The target is a DinB superfamily protein from Chitinophaga.

Target sequence: MSAAIKIIRRSREQLVELIDRTSVNQLNKIPQGFRNNIIWNIGHLLVALEGITYRRAGLPLNVDPVLVTRYGKGSIPAGDTDENEIAEIKSLLVSSIDCIEVCYMREGFANYTPWTTSQGFELPDIDAALAFGAYHEGLHSNCIDTLLKFIQ

Starting minibinder sequence: SRLRRLEGWRKRFRANVKRQIAEVKAELAKDPDNEIDQLELRVLRAKLARAEKFLAIVRARIAAS

Co-folded model of the target and the binder:
């Protein structure tokens, strides 16, 4: 079992708990001085990991194209995320990691295409990609923690 | 329409999950104790349940529009 997958899974479980204790209005709030909100950061983690795993391995994504458009790299909130979309994101946070784990156990990422992120991280294979994924979870978790201080 | 395109994607996604379930079930019939196939079947069944739920939501929105 990959240590990175375990770390990401625990991060996703914490995000599910956060959604459960945070109102729709709070999840969508963009505080003054910020460019996004809590739900955007959560949706971004979901969509980004699909891109750095499945897409780079030439596999189809397991998230719908609406989510990819709304939460992908370079996007910003374009209106509130409604309760149905929040529920969809919530239902995918941990289950998307289950799917990645199965694919990983079956060596499904064997044809991973090496690439370098915009921040300069070299990702030659799925193990590097998952390690970066764990790091990326931490970046956006800190963004979320910061946003939480301002949504009262 | 964007809802019709989303419905199309969700129908294809569901069909693919159903195909994967059938394939894993066929492998399990040959080797019922395969732990990876058992795990995959559990994951795929949960995936199908979500696919059915969100396809139904999209269809309800189309019917209401």
């Amino acid at each position: 079992m990959s240590a990175a997958i375990k770390i990401i899974r625990r991060s996703r479980e914490q995000l599910v708990e956060l959604i459960d204790r945070t109102s729709v209005n709070q999840l969508n709030k963009i505080p003054q001085g910020f460019r996004n909100n809590i739900i955007w950061n959560i949706g971004h983690l979901l969509v980004a990991l699909e891109g750095i795993t499945y897409r780079r391995a030439g596999l189809p994504l397991n998230v719908d194209p609406v989510l990819v458009t709304r939460y992908g790299k370079g996007s910003i909130p374009a209106g509130d995320t409604d309760e149905n979309e929040i529920a969809e994101i919530k239902s995918l946070l941990v289950s998307s990691i289950d799917c990645i784990e199965v694919c990983y156990m079956r060596e499904g990422f064997a044809n991973y295409t090496p690439w370098t992120t915009s921040q300069g991280f070299e990702l030659p294979d799925i193990d590097a990609a998952l390690a970066f994924g764990a790091y990326h979870e931490g970046l956006h978790s800190n963004c979320i923690d910061t946003l939480l201080k301002f949504i009262q | 329409s964007r809802l019709r395109r989303l419905e199309g994607w969700r129908k294809r996604f569901r069909a693919n999950v159903k195909r994967q379930i059938a394939e894993v079930k066929a492998e399990l019939a040959k080797d019922p104790d395969n732990e990876i196939d058992q795990l995959e079947l559990r994951v795929l069944r949960a995936k199908l349940a979500r696919a059915e739920k969100f396809l139904a939501i999209v269809r309800a929105r189309i019917a209401a529009s």

All structures here are predicted, and every outcome comes from comparing the scores of modelled interfaces rather than from a measurement.

## Variant 1: positions 6 and 54

The starting design is the first template, meaning the best design so far, on which each variant is built and against which it is judged. The changes are L to A at position 6, in the binder's first helix, and F to L at position 54, in its second. L6 rests against target D64 and V66, and F54 against target E88.

The variant is inferior by the score, and the template stays. A6 only grazes D64 and no longer reaches V66, while L54 still meets E88 and binder R50 adds a contact with target L92. Both side chains shrink, so less buried surface is a plausible cause, but the cost cannot be divided between them.

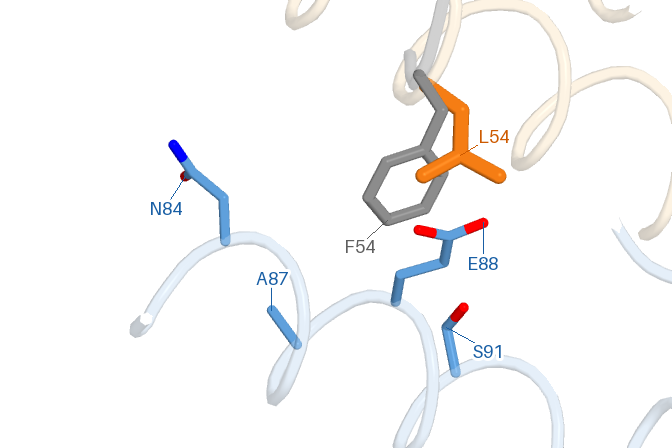
F to L at binder position 54 near target N84, A87, E88 and S91, with the old side chain gray, the new one orange and target residues blue. Throughout, dashed lines are the polar contacts of just the one model drawn; the discussion ignores those that don't recur across predictions.

## Variant 2: position 10

The change is R to N at position 10. In the first helix, R10 lies against target D64 and forms salt bridges with both D64 and E88.

By the score, this variant is far inferior, and it is set aside. N10 has no lasting contact with the target, and binder R50 loses its hydrogen bond to target S95. Asparagine is short and neutral, and probably cannot reach the acidic pair that arginine spans.

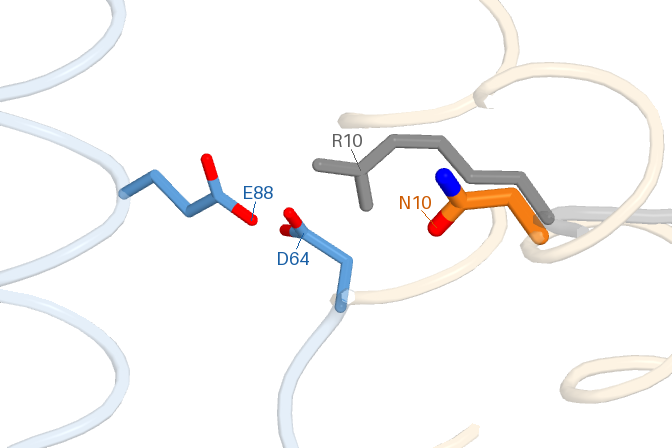
R to N at binder position 10, with target D64 and E88.

## Variant 3: position 57

Late in the second helix, the change is I to V at position 57. I57 makes only glancing contact with target N84.

The result is superior by the score and becomes the template. Although smaller, V57 sits properly against N84, and binder F54 gains a contact with target L92. The salt bridge between binder R61 and target D82 disappears. Removing one methyl group may let this end of the helix settle closer, with the improved fit outweighing the lost charge pair.

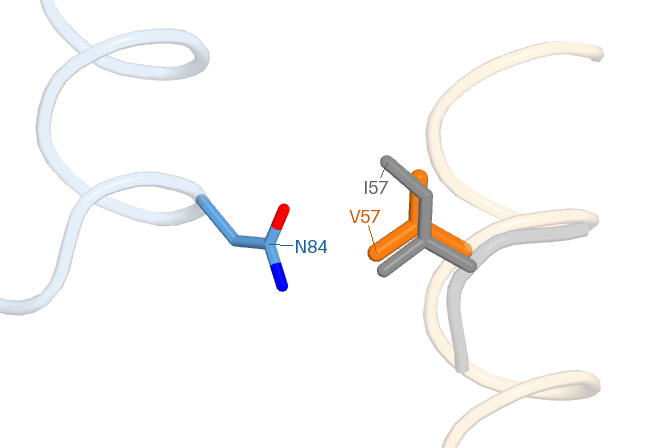
I to V at binder position 57, beside target N84.

## Variant 4: positions 13 and 47

This variant combines F to Q at position 13 with K to R at position 47. Both old residues meet the target's loop residue N62: F13 leans on it from the first helix, and K47 hydrogen-bonds to it from the second while also touching target C99.

The pair proves far inferior by the score, and neither change is kept. Q13 hardly reaches N62, and R47 retains C99 but makes no hydrogen bond. Binder R50 gains target L92, but binder L39, V43 and F54 lose target M105, V102 and L92, respectively. Loosening both holds on N62 may disturb the whole second helix, though this variant alone cannot say which change matters.

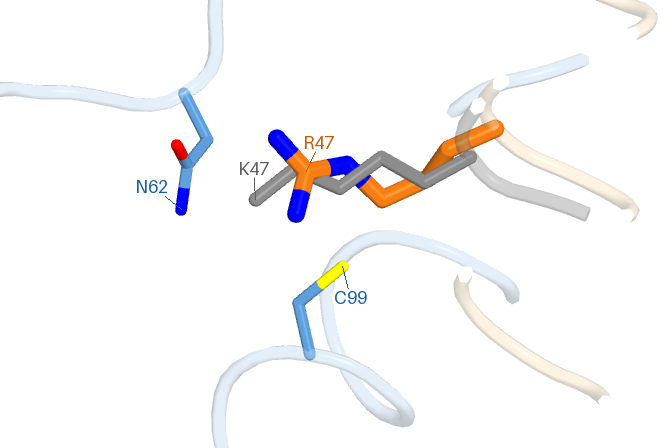
K to R at binder position 47, with target N62 and C99.

## Variant 5: position 47

Here K to R at position 47 is made alone, replacing the lysine that bonds to target N62 and touches target C99.

The score again marks the variant as far inferior, so K47 stays. R47 keeps C99 and loses the hydrogen bond. Contacts gained between binder E40 and target R106, and between binder R61 and target D82, do not compensate. Since the charge is unchanged, the likely problem is that arginine's larger, flat tip finds no bonding partner in this template. This change is enough for a large loss, which leaves the effect of Q13 unknown.

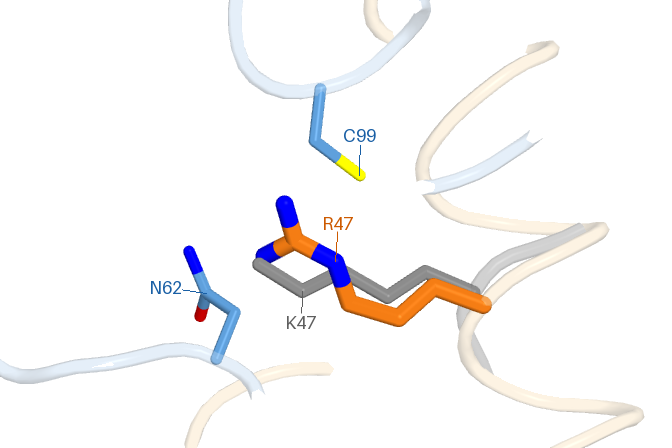
K to R as the sole change at binder position 47, near target N62 and C99.

## Variant 6: position 10

The change is R to M at position 10, where the template's arginine forms salt bridges with target D64 and E88.

This one is inferior by the score and is dropped. M10 just brushes D64, and binder F54 loses target L92, although binder K47 gains packing on target N62 and the R61 bridge to target D82 returns. Methionine has length but little to offer a carboxylate, which suggests that this site needs a polar group as well as reach.

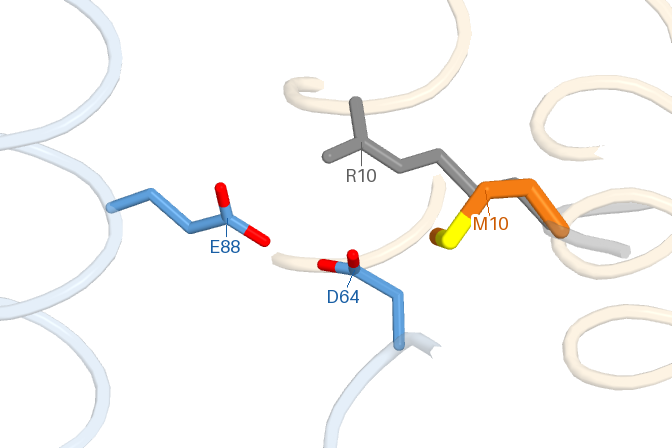
R to M at binder position 10, facing target D64 and E88.

## Variant 7: positions 10 and 23

Two changes fall in the first helix: R to H at position 10 and E to K at position 23. R10 bridges target D64 and E88, whereas E23 has no consistent contact with the target.

Together they are superior by the score, and both enter the template. H10 lies against D64 without either salt bridge, and K23 remains out of contact. The bridges are therefore dispensable in this combination. A polar ring may suit D64, where asparagine and methionine make little or no contact, and K23 may act through overall charge or the helix itself. The contacts do not explain the gain, and neither change can claim it alone.

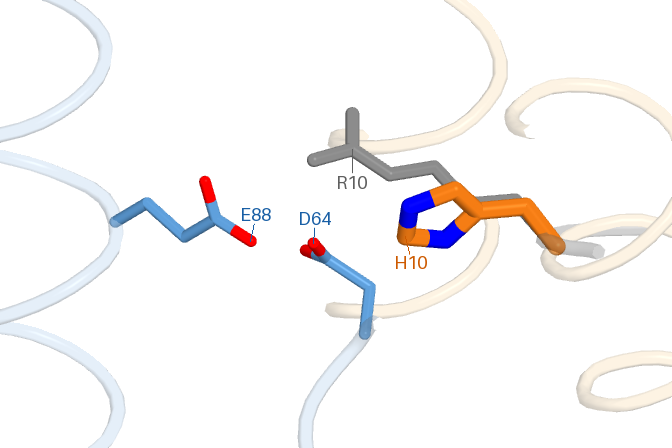
R to H at binder position 10, shown with target D64 and E88.

## Variant 8: position 54

The change is F to W at position 54, whose phenyl ring now rests on target E88 and L92.

The variant scores as inferior, and F54 is retained. W54 touches target A87 and E88 and hydrogen-bonds to target S91, but it gives up L92, and binder H10 loses target D64. The larger ring seems to fit only by moving off the hydrophobic leucine, a trade that the added hydrogen bond apparently does not repay.

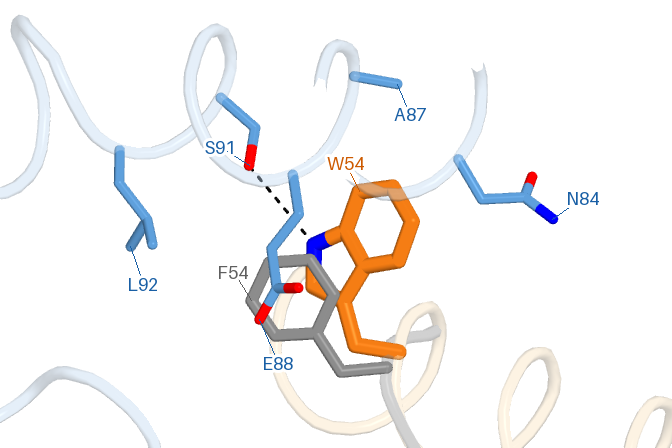
F to W at binder position 54, among target N84, A87, E88, S91 and L92.

## Variant 9: position 50

This variant reverses a charge in the second helix, with R to E at position 50. R50 lies across target S91 and S95 and hydrogen-bonds to S95.

It is superior by the score, so E50 is carried forward. The glutamate hydrogen-bonds to both serines and packs against S91, which binder F54 now touches too. Binder I36 loses target M105, and binder K47 gives up its bond to target N62, bonding to S95 in the new template. A carboxylate can accept hydrogen bonds from two hydroxyls, which probably suits this serine pair. It may also help position K47, one helical turn away.

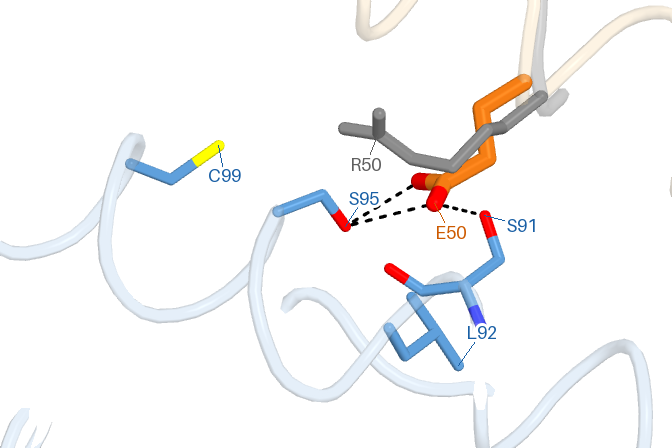
R to E at binder position 50, with target S91, L92, S95 and C99.

## Variant 10: position 47

The change is K to Y at position 47. In the current template, K47 hydrogen-bonds to target S95 and touches target C99.

By the score the result is far inferior, and the template stands. Y47 spreads over target N62, L92, S95 and C99 without forming a hydrogen bond, and binder E50 loses its bond to S95. Binder V43 leaves target V102, L39 shifts from target M105 to E101, and I36 regains M105. The rigid ring probably disrupts the polar network around S95 and displaces the helix, so touching more residues brings no benefit.

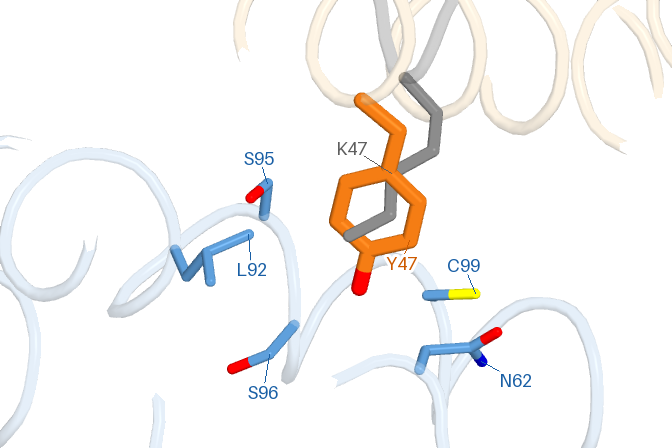
K to Y at binder position 47, surrounded by target N62, L92, S95, S96 and C99.

## Variant 11: positions 6 and 36

The changes are L to Y at position 6 and I to D at position 36. L6 covers target D64 and V66, while I36, early in the second helix, lies against target R106.

This combination is far inferior by the score and is discarded. The prediction cannot place the binder reliably, so there are no new contacts to interpret. Tyrosine may be too bulky beside V66, or aspartate may remove useful nonpolar contact despite complementing the charge of R106. Either or both could be responsible.

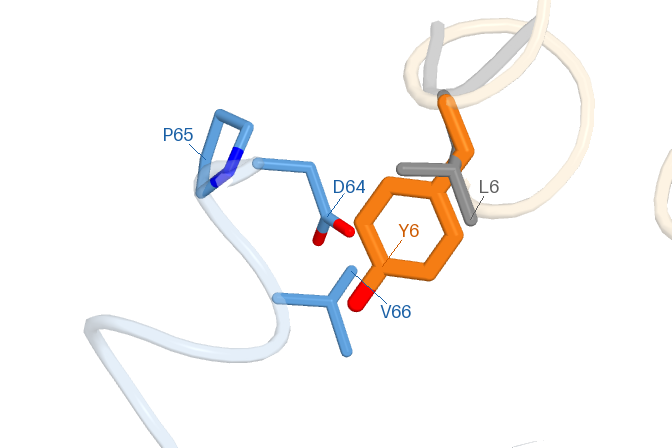
L to Y at binder position 6, overlaid on the template's pose, with target D64, P65 and V66.

## Variant 12: position 47

K to R at position 47 returns, now in a template containing H10, K23 and E50. The lysine it replaces bonds to target S95 and touches target C99.

The variant is about level by the score, and K47 remains. R47 keeps C99 and hydrogen-bonds to the backbone of target N62, while binder I36 regains target M105. Unlike in variant 5, arginine finds a partner, perhaps because its neighbor at position 50 is no longer another arginine. The same change can thus be costly in one template and neutral in another.

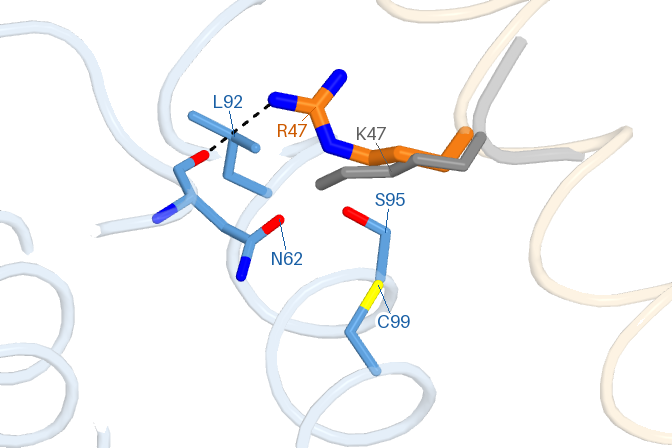
K to R at binder position 47, near target N62, L92, S95 and C99.

## Variant 13: positions 47 and 50

This variant makes K to A at position 47 and E to L at position 50. K47 bonds to target S95 and touches target C99, and E50 bonds to target S91 and S95.

The outcome is far inferior by the score, and both changes are rejected. No dependable binding pose emerges. Neither new side chain can hydrogen-bond, so the pair plausibly removes the polar anchor at the middle of the interface, though their separate costs are unknown.

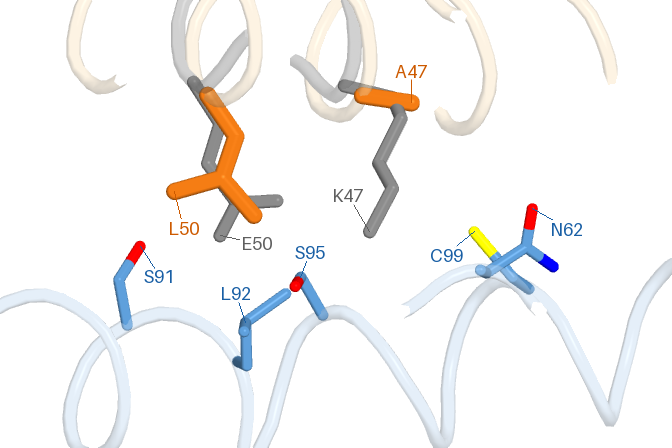
E to L at binder position 50 and K to A at position 47, overlaid on the template's pose, with target N62, S91, L92, S95 and C99.

## Variant 14: positions 6 and 50

The changes are L to I at position 6 and E to R at position 50. L6 contacts target D64 and V66, and E50 bonds to target S91 and S95.

The score places this variant far below the template, which is kept. I6 holds V66 but loses D64, and R50 touches S91 while bonding only to S95. New hydrogen bonds from binder H10 to target D64 and from binder K47 to target N62 do not rescue it. Undoing variant 9 probably explains part of the loss, and isoleucine's different branching may add to it.

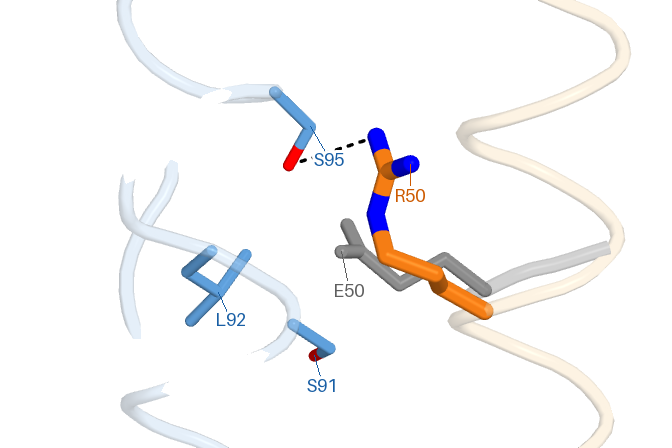
E to R at binder position 50, beside target S91, L92 and S95.

## Variant 15: position 54

The change is F to Y at position 54, adding a hydroxyl to a ring that contacts target E88, S91 and L92.

The variant is far inferior by the score, so F54 stays. Y54 hydrogen-bonds to the backbone of target A87 and E88 and still packs on E88, but it leaves S91 and L92. Binder E50 loses its packing on S91, while K47 regains its bond to target N62. As with tryptophan, satisfying a polar group appears to draw the ring away from L92.

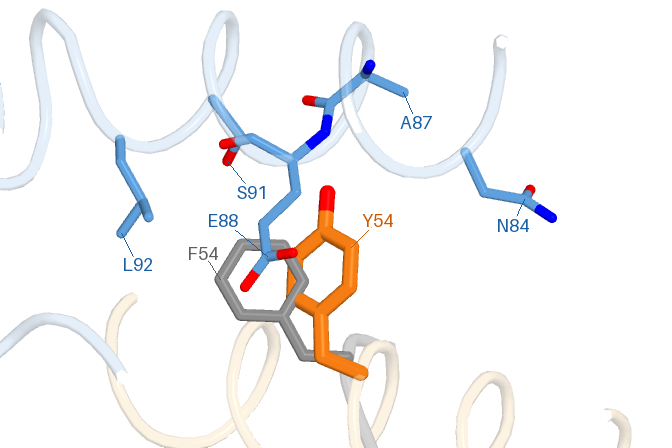
F to Y at binder position 54, with target N84, A87, E88, S91 and L92.

## Variant 16: position 37

Near the start of the second helix, the change is D to S at position 37. D37 forms a salt bridge with target R106.

The score is essentially unchanged, and the template keeps D37. S37 hydrogen-bonds to R106, and binder E27 forms a new salt bridge with it. With other acidic partners available to R106, this particular charge seems replaceable.

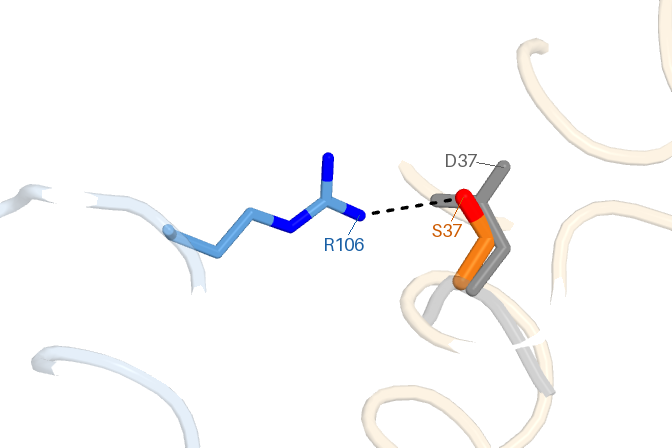
D to S at binder position 37, next to target R106.

## Variant 17: positions 9 and 54

The changes are W to Y at position 9 and F to R at position 54. W9, in the first helix, covers target V63, D64 and P65, while F54 contacts target E88, S91 and L92.

Far inferior by the score, this variant is not adopted. Y9 keeps D64 and P65 but trades packing on V63 for a bond to its backbone. R54 packs and forms a salt bridge with E88 and bonds to the backbone of target N84, abandoning S91 and L92. Binder F13, L39 and E50 lose packing on target N62, M105 and S91, respectively, although I36 regains M105 and K47 bonds to N62. Both changes exchange aromatic packing for polar contacts, a likely cause that cannot be pinned on either one.

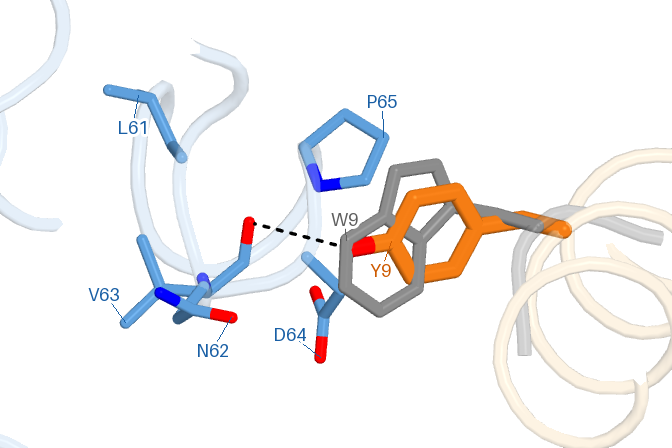
W to Y at binder position 9, along target L61, N62, V63, D64 and P65.

## What the target wants

The best design overall is variant 9, which carries R to H at position 10, E to K at position 23, R to E at position 50 and I to V at position 57. It is far superior to the starting design by the score, and its interface is predicted with confidence.

Final sequence: SRLRRLEGWHKRFRANVKRQIAKVKAELAKDPDNEIDQLELRVLRAKLAEAEKFLAVVRARIAAS

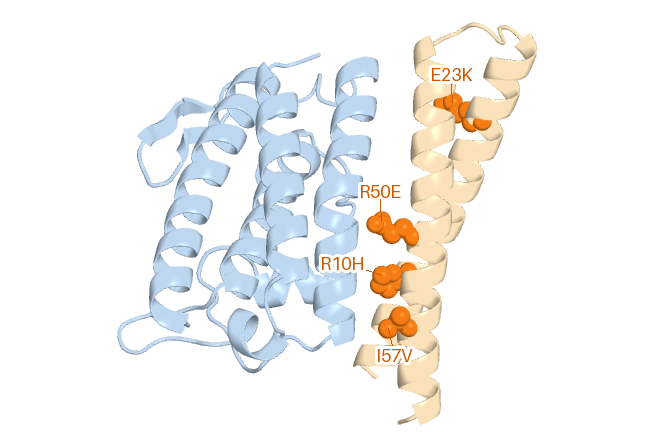
The whole final complex, with the target pale blue, the binder pale orange and side chains that differ from the start as orange spheres.

At the center, the predictions favor a polar pair on the binder: E50 accepting hydrogen bonds from target S91 and S95, and a flexible, basic donor at position 47. Lysine serves there, while arginine matches it only in the later template containing E50. Further along the helix, they favor F54 against target E88, S91 and L92, and the compact V57 against target N84.

On the first helix, binder L6, W9 and F13 cover the target stretch from N62 to V66. They are worth keeping, although each is changed only alongside another residue. Position 10 appears to need a polar side chain that reaches target D64, and the favored H10 is tested only together with K23. At the other end of the interface, binder I36, L39 and V43 supply nonpolar contact with target D98, C99, V102, M105 and R106. Binder D37 and E40 pair with R106, and serine is tolerated at position 37.

The predictions argue against asparagine or methionine at position 10, tyrosine at 47, arginine at 50, removing both polar groups at 47 and 50, and a larger or more polar ring at 54. Added hydrogen bonds or salt bridges tend not to help when they come at the cost of existing packing.